# Stepwise edits to a minibinder against ribosomal protein bL9

The target was large ribosomal subunit protein bL9 from Lactobacillus delbrueckii subsp. bulgaricus.

Target sequence: MKVIFMQDVKGRGKRGQVKDVPNGYAQNYLIKQGLAKEANKCNLNTLKRVEANEKAEYEAQKAAAQEIKKQLEADETVVELKAKAGSDSRLFGSISSKKIIEGLDKQFGIKLDKHKLELREPIKVLGYTNVPVKLFKGVESKVRVHVTQEN

Starting binder: SSEEREREIRRLRRRIKLLMKIIEIIIKLIKKALKKPGGDEEAADEVQVYMKILKKLIKELQEVMKELKKVLS

Predicted complex (target, then binder):
Amino acid sequence: MKVIFMQDVKGRGKRGQVKDVPNGYAQNYLIKQGLAKEANKCNLNTLKRVEANEKAEYEAQKAAAQEIKKQLEADETVVELKAKAGSDSRLFGSISSKKIIEGLDKQFGIKLDKHKLELREPIKVLGYTNVPVKLFKGVESKVRVHVTQEN
Amino acid sequence: SSEEREREIRRLRRRIKLLMKIIEIIIKLIKKALKKPGGDEEAADEVQVYMKILKKLIKELQEVMKELKKVLS
Repeated sequence: MKVIFMQDVKGRGKRGQVKDVPNGYAQNYLIKQGLAKEANKCNLNTLKRVEANEKAEYEAQKAAAQEIKKQLEADETVVELKAKAGSDSRLFGSISSKKIIEGLDKQFGIKLDKHKLELREPIKVLGYTNVPVKLFKGVESKVRVHVTQEN
Repeated sequence: SSEEREREIRRLRRRIKLLMKIIEIIIKLIKKALKKPGGDEEAADEVQVYMKILKKLIKELQEVMKELKKVLS
């Protein structure tokens, strides 16, 4: 019988794949365990709708991320932060991803989730730091941060 | 303070501008989906997703514009 794989089944099929399999294997294992569905007209139409929805969502998210990348790479987009520092230009504290994201929103109206920043360690010095950001699959940029002394 | 108010106005205006650009991009995706040959049902499903996203963006834009009006008053 023909089945639609609902998830990857090694050596048998991949999620979204339509394949002929032995009827006993389909009924007693794949369908019973929820690993596949019968490839009838109703389920095939549902599969097409799900795939169209996933494709459209992916394209919309990528396009929005590319616009955010353009905004981040504009000459004026430098996040200005102030922190208390010693005479050696070392901060008494540090600048976290949270502070960078808050500054980006407050100064530029650009909202990003902090997990998209690839800040390995908090910033501990005055000056400029380029923080890598992964906005979406295949869409990468940098947040430019300038830390100056707070009196 | 007056200076803090001015920063908030600039933030909200920048947010509006960004939302409008993303809305324009979603409208272009709708137009592209409607021009695809052969697949009227698939195109309709894609357009429905884009329309849902567009409605959310317009609602957010309206909320930010309302907030800006309040700050300006």

Nothing here rests on binding measurements; every structure and effect was predicted.

## 1. p.Arg11Gly

Arg11, in the binder's first helix, lay against target Asp105 and Lys106, forming a salt bridge with the aspartate but sitting near positively charged Lys111. What p.Arg11Gly produced was tighter predicted binding, and this became the working design. Glycine only grazed target residues 106–109, and binder Leu18 lost contact with target Gln71. Shedding bulk and charge repulsion may have outweighed the lost salt bridge.

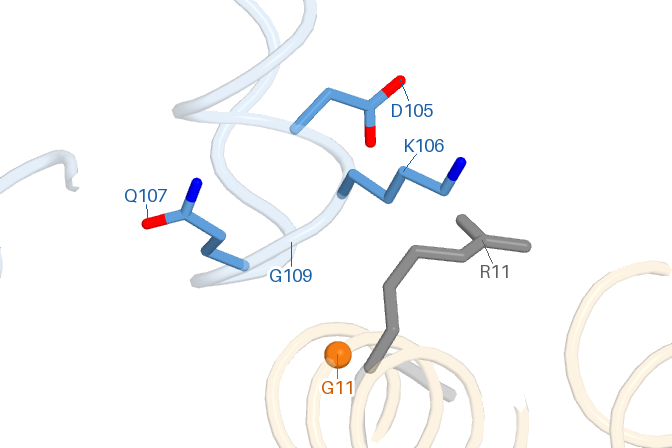
The p.Arg11Gly swap (old side chain gray, new orange) beside target Asp105, Lys106, Gln107 and Gly109 (blue). Each close-up shows one of several predicted models, with close polar atoms joined by dashes; the text counts only contacts that most of the models share.

## 2. p.Arg15Glu and p.Leu18Arg

In the first helix, Arg15 hydrogen-bonded to the backbone of target Gly109 and touched Lys111, while Leu18 rested on target Ile110. Due to these swaps, the predicted interaction was severely undermined. No reliable binding arrangement emerged. Losing a hydrogen-bond donor or placing charge at a hydrophobic contact could each have been responsible.

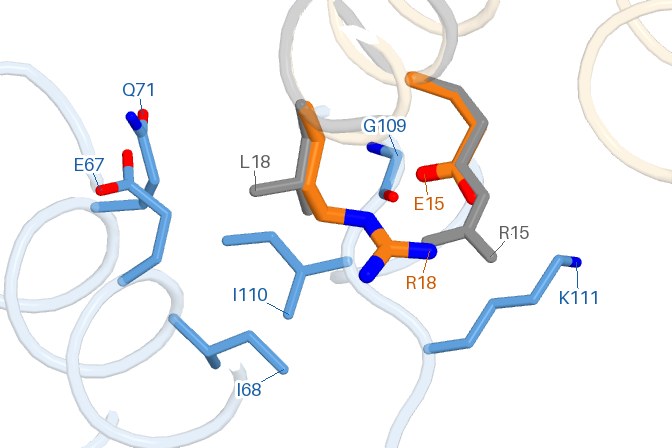
The p.Arg15Glu and p.Leu18Arg variant laid onto the earlier pose, near target Gly109, Ile110 and Lys111.

## 3. p.Arg7Glu and p.Leu18Tyr

Binder Arg7 only brushed target Lys106, and Leu18 contacted target Ile110. Binding-wise, the double variant was predicted to be greatly impaired. Glu7 stayed peripheral, while Tyr18 met target Ile68 and Gln71 instead. Binder Ile26 and Asp45 lost their contact with target Ala60 and salt bridge to target Arg49, respectively. The ring may have been too bulky, though its effect was not isolated.

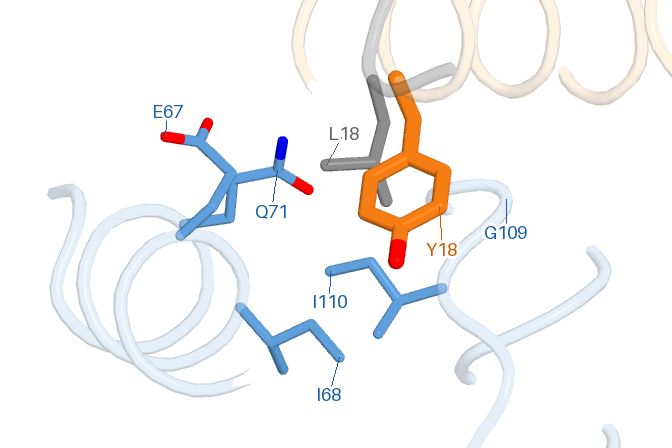
The p.Leu18Tyr swap with target Ile68, Gln71 and Ile110.

## 4. p.Leu18Asp

Binder Leu18, the partner of target Ile110, was changed alone. The swap produced far weaker predicted binding. The binder could not be placed with confidence, probably because a carboxylate is costly to strip of water against a nonpolar surface.

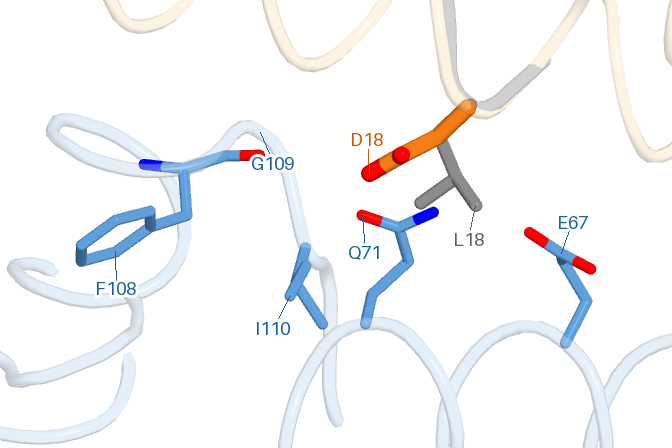
The p.Leu18Asp variant laid onto the earlier pose, near target Glu67, Gln71 and Ile110.

## 5. p.Asp45Phe

Asp45, in the binder's second helix, formed a salt bridge with target Arg49. The modelled interaction was essentially undisturbed by the swap, which was not kept. Phenylalanine lay against target Lys48, Arg49 and Ala52, so broader packing perhaps compensated for the charge pair.

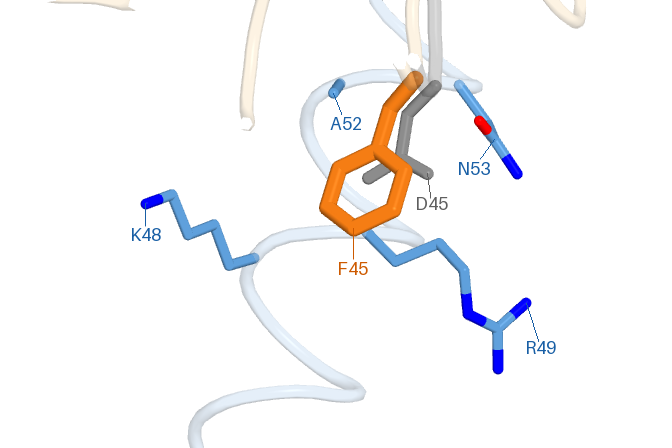
The p.Asp45Phe swap with target Lys48, Arg49 and Ala52.

## 6. p.Ile22Pro and p.Val49Ile

First-helix Ile22 skimmed target Ala64 and Glu67; second-helix Val49 sat against target Asn53, Ala56 and Glu57. The variant's predicted binding was impaired. The binder shifted, bringing Pro22 onto target Ala60 and Ala64, and Ile49 onto target Arg49, Ala52 and Asn53. Binder Arg14 and Arg15 lost their original hydrogen bonds to the target backbone, although Arg14 found others. Proline may have distorted the helix, but either swap could have contributed.

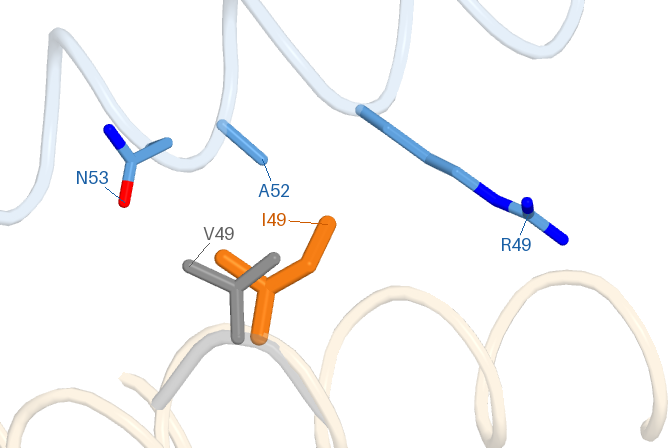
The p.Val49Ile swap with target Arg49, Ala52 and Asn53, the old binder laid onto the new pose.

## 7. p.Ile22Val

Binder Ile22, in marginal contact with target Ala64 and Glu67, was shortened by one carbon. What this produced was weaker computed binding. Valine grazed the same residues, leaving the decline unexplained by contacts.

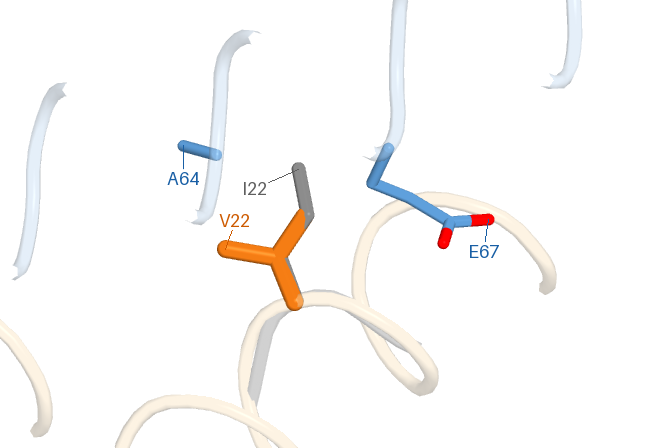
The p.Ile22Val swap with target Ala64 and Glu67.

## 8. p.Lys21His

Lys21, in the first helix, leaned on target Glu67. Due to the swap, the predicted interaction was undermined. Histidine nevertheless kept that contact and added a hydrogen bond, and binder Ile22 closed on the same glutamate. Lysine's positive charge may have suited this acidic neighbor better than a mostly neutral ring.

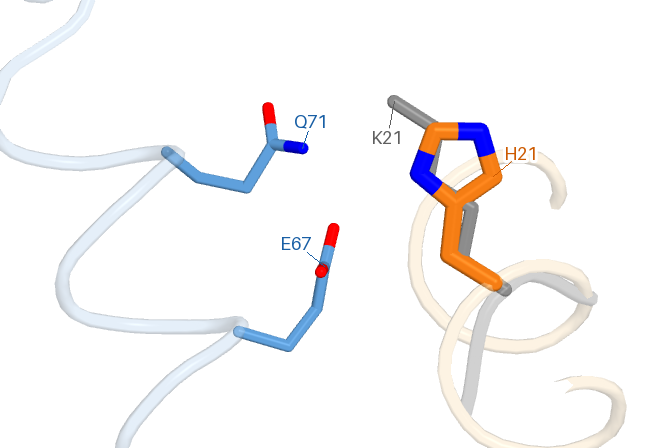
The p.Lys21His swap with target Glu67 and Gln71.

## 9. p.Ile25Met

One turn along, binder Ile25 also touched target Glu67. Binding-wise, the variant was predicted to be about unchanged, and it was set aside. Methionine reached target Ala63 as well, and binder Ile22 and Leu29 gained contacts. Extra packing here apparently offered little.

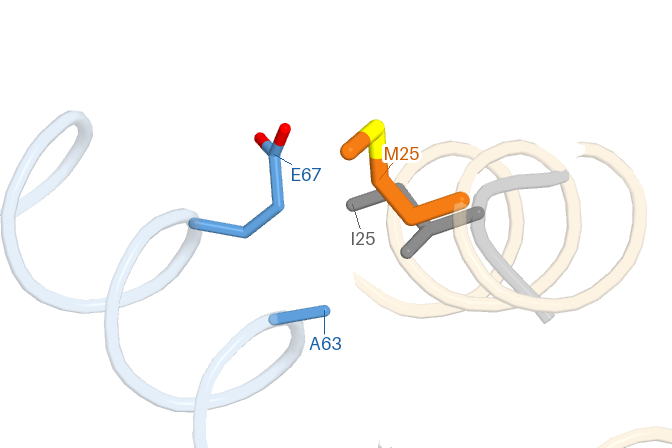
The p.Ile25Met swap with target Ala63 and Glu67.

## 10. p.Arg14Phe and p.Tyr50Phe

First-helix Arg14 hydrogen-bonded to the backbone of target Gln107 and rested on Phe108; second-helix Tyr50 covered target Ala56 and Ala60. The pair left predicted binding roughly unaltered and was not adopted. Phe14 met target Glu76 and Phe108, Phe50 retained both alanines, and binder Leu18 and Ile22 gained contacts. Packing may have offset the lost hydrogen bond, and the tyrosine hydroxyl seemed dispensable.

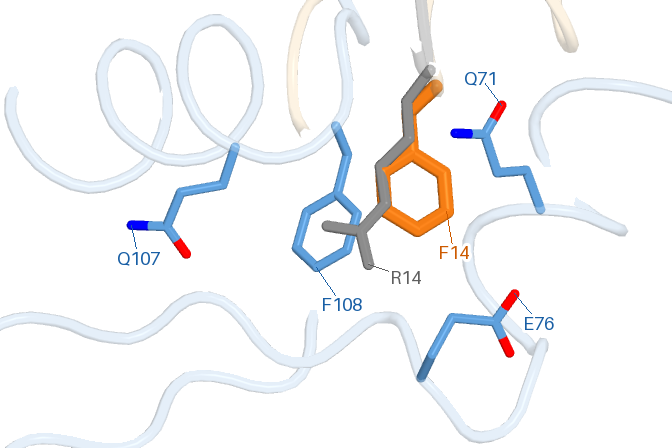
The p.Arg14Phe swap with target Glu76, Gln107 and Phe108.

## 11. p.Val49Ala

Binder Val49 spanned target Asn53, Ala56 and Glu57. With this swap, the computed interaction was undermined. Alanine retained only Asn53. In the first helix, Leu18 changed partners and Ile22 gained one, while Ile25 and Leu29 lost contacts. Valine's branches probably filled space that helped seat the binder.

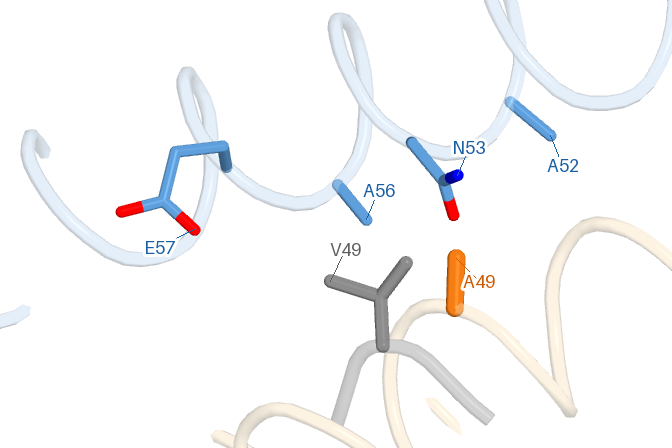
The p.Val49Ala swap with target Asn53, Ala56 and Glu57.

## 12. p.Gly11Tyr

The working design's Gly11 lay just within reach of target residues 106–109. The tyrosine variant was greatly impaired in predicted binding. Tyr11 hydrogen-bonded to target Asp105 and also touched Lys106 and Gly109, while binder Arg15 came near the like charge of target Lys111. Despite its new contacts, the ring probably crowded this spot.

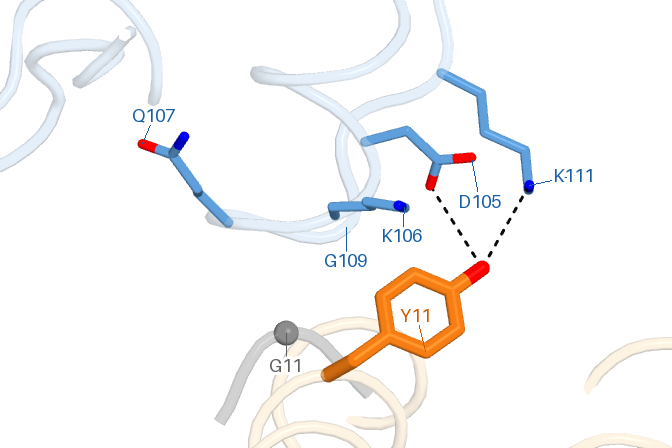
The p.Gly11Tyr swap with target Asp105, Lys106, Gly109 and Lys111.

## 13. p.Arg14Phe

Binder Arg14, which engaged target Phe108 and the Gln107 backbone, was now swapped alone. The result was essentially unaltered predicted binding, so arginine stayed. As in step 10, phenylalanine lay on target Glu76 and Phe108, and binder Leu18 and Ile22 gained contacts. The hydrogen bond appeared replaceable by packing.

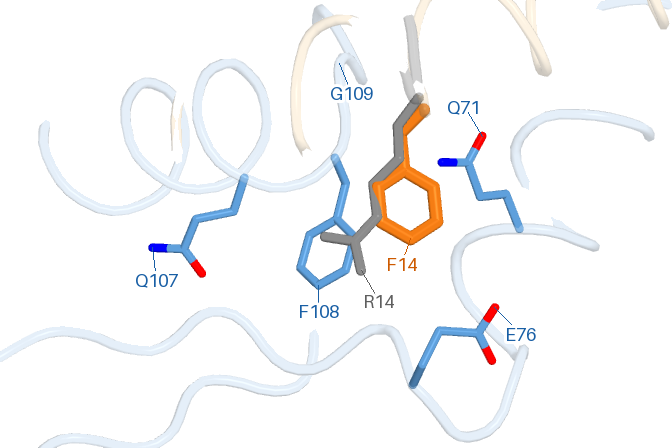
The p.Arg14Phe swap with target Glu76, Gln107 and Phe108.

## 14. p.Gly11Glu

Binder Gly11 made only glancing contact with target Lys106 through Gly109. Due to p.Gly11Glu, the predicted interaction was severely undermined. No trustworthy complex emerged. Added bulk and a negative charge near target Asp105 and the backbone carbonyls were plausible causes.

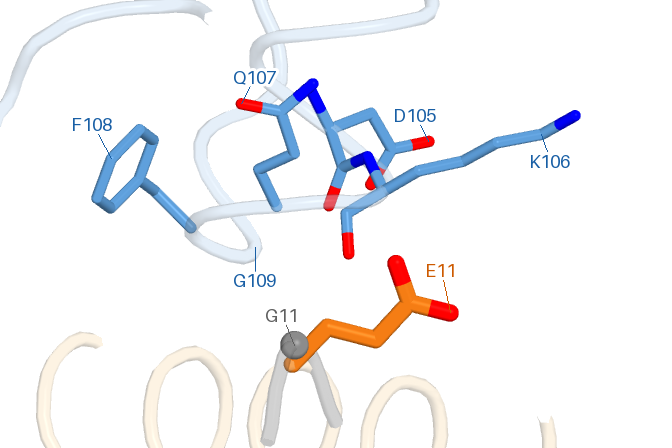
The p.Gly11Glu variant near target Asp105, Lys106, Gln107, Phe108 and Gly109.

## 15. p.Arg14Asn and p.Glu46Ala

Binder Arg14 contacted target Gln107 and Phe108, and Glu46, in the second helix, touched target Ala56. Binding-wise, the variant was computed to be about unchanged, and neither swap was kept. Asn14 preserved both the backbone hydrogen bond and the packing. Ala46 scarcely reached Ala56, but binder Glu42 gained a salt bridge with target Lys55. Neither original charge seemed essential.

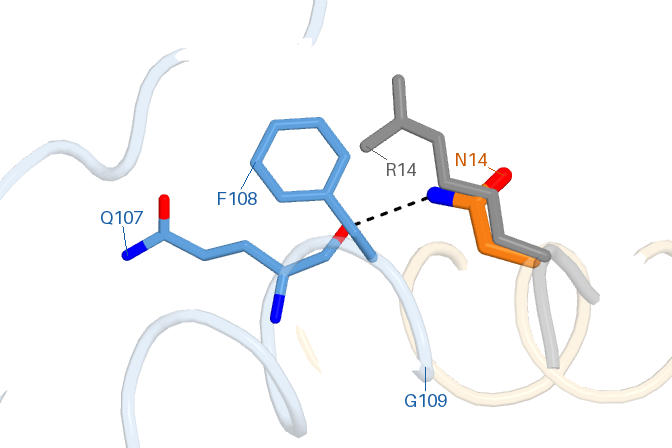
The p.Arg14Asn swap with target Gln107, Phe108 and Gly109.

## 16. p.Gly11Ala and p.Ile25Ala

Binder Gly11 skirted target residues 106–109, and Ile25 rested on target Glu67. Together the swaps produced tighter predicted binding, and both entered the working design. Ala11 settled against target Gln107, while Ala25 only brushed target Ala63 and Glu67. Binder Leu18 traded target Ile110 for Glu67, Ile68 and Gln71. Alanine's helix-forming tendency and a closer fit may have helped, but neither swap was tested alone.

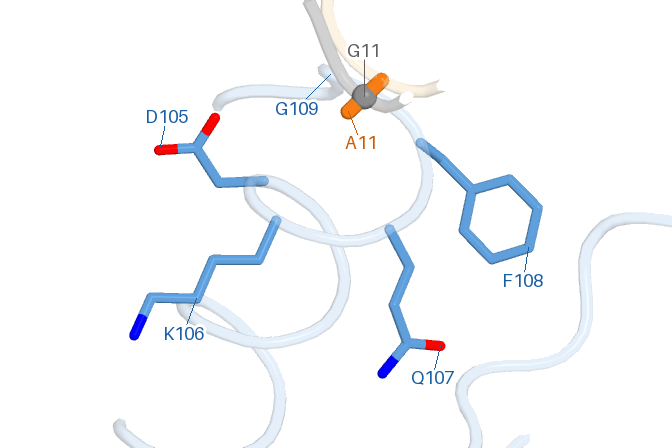
The p.Gly11Ala swap with target Lys106, Gln107, Phe108 and Gly109.

## 17. p.Ala11Val

Binder Ala11 contacted target Gln107. The modelled interaction was largely undisturbed by the swap, and alanine was retained. Valine added contact with target Lys106, suggesting room for a compact branched side chain but no clear reward.

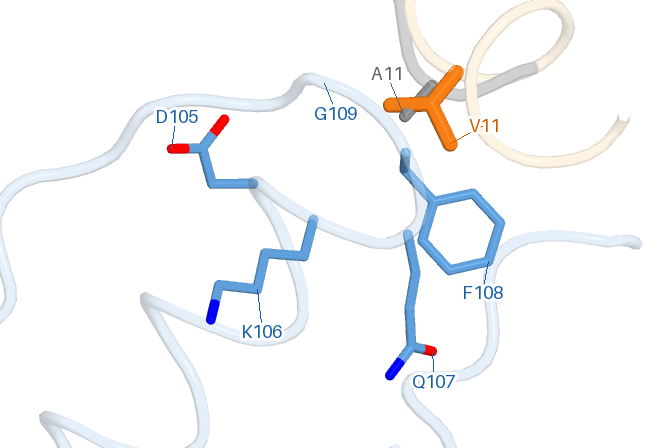
The p.Ala11Val swap with target Lys106 and Gln107.

## 18. p.Arg14Ser and p.Arg15Thr

Binder Arg14 and Arg15 hydrogen-bonded to the backbone of target Gln107 and Gly109, respectively. Predicted binding was impaired in this variant. Ser14 stayed against target Phe108, hydrogen-bonding to its backbone and to Gln71, whereas Thr15 hardly reached Phe108 and Gly109. Since position 14 had tolerated other swaps, losing Arg15 was the likelier cause, though this was not isolated.

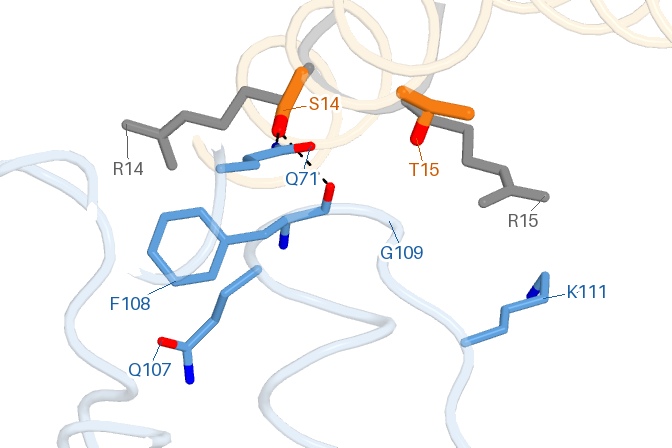
The p.Arg14Ser and p.Arg15Thr swaps with target Gln71, Gln107, Phe108, Gly109 and Lys111.

## The final design and what the target favored

The best design came from step 16. It differed from the start by p.Arg11Ala and p.Ile25Ala, and had better predicted binding and a confidently modelled interface.

Final binder: SSEEREREIRALRRRIKLLMKIIEAIIKLIKKALKKPGGDEEAADEVQVYMKILKKLIKELQEVMKELKKVLS

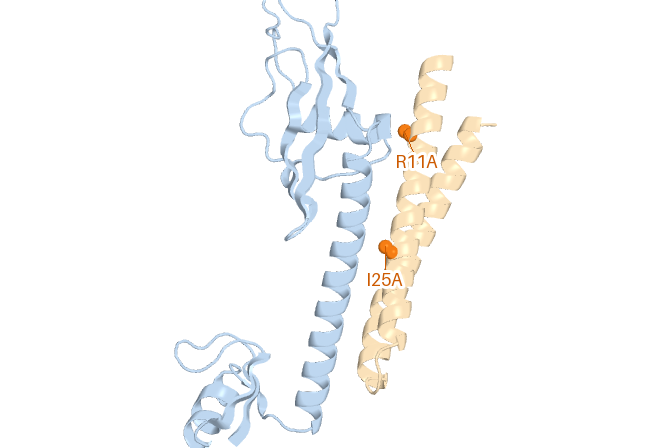
The final complex, with the target pale blue, the binder pale orange and the changed side chains as orange spheres.

Where the first helix met target residues 105–111, the predictions favored a small, uncharged side chain at binder position 11: glycine, alanine or valine. They also supported keeping Arg15 against the target Gly109 backbone, although it was only ever changed alongside another residue.

Along the target helix bearing Glu67, Ile68 and Gln71, they favored aliphatic leucine at binder position 18, positively charged lysine at 21 and isoleucine at 22. In the second helix, valine filled the space by target Asn53 and Ala56 better than alanine at position 49. Binder Ile26 and Leu29 lay on target Ala60 but went untested. Positions 14, 25, 45, 46 and 50 tolerated the right-sized or chemically varied replacements described above, some only tested in pairs.

The predictions argued against long, aromatic or charged residues at binder position 11, aspartate at 18, histidine at 21 and shorter side chains at 22 or 49. Arginine or tyrosine at 18 and proline at 22 were also suspect, on the evidence of paired swaps. Fit appeared to matter more than added contacts, since new hydrogen bonds repeatedly accompanied weaker predicted binding.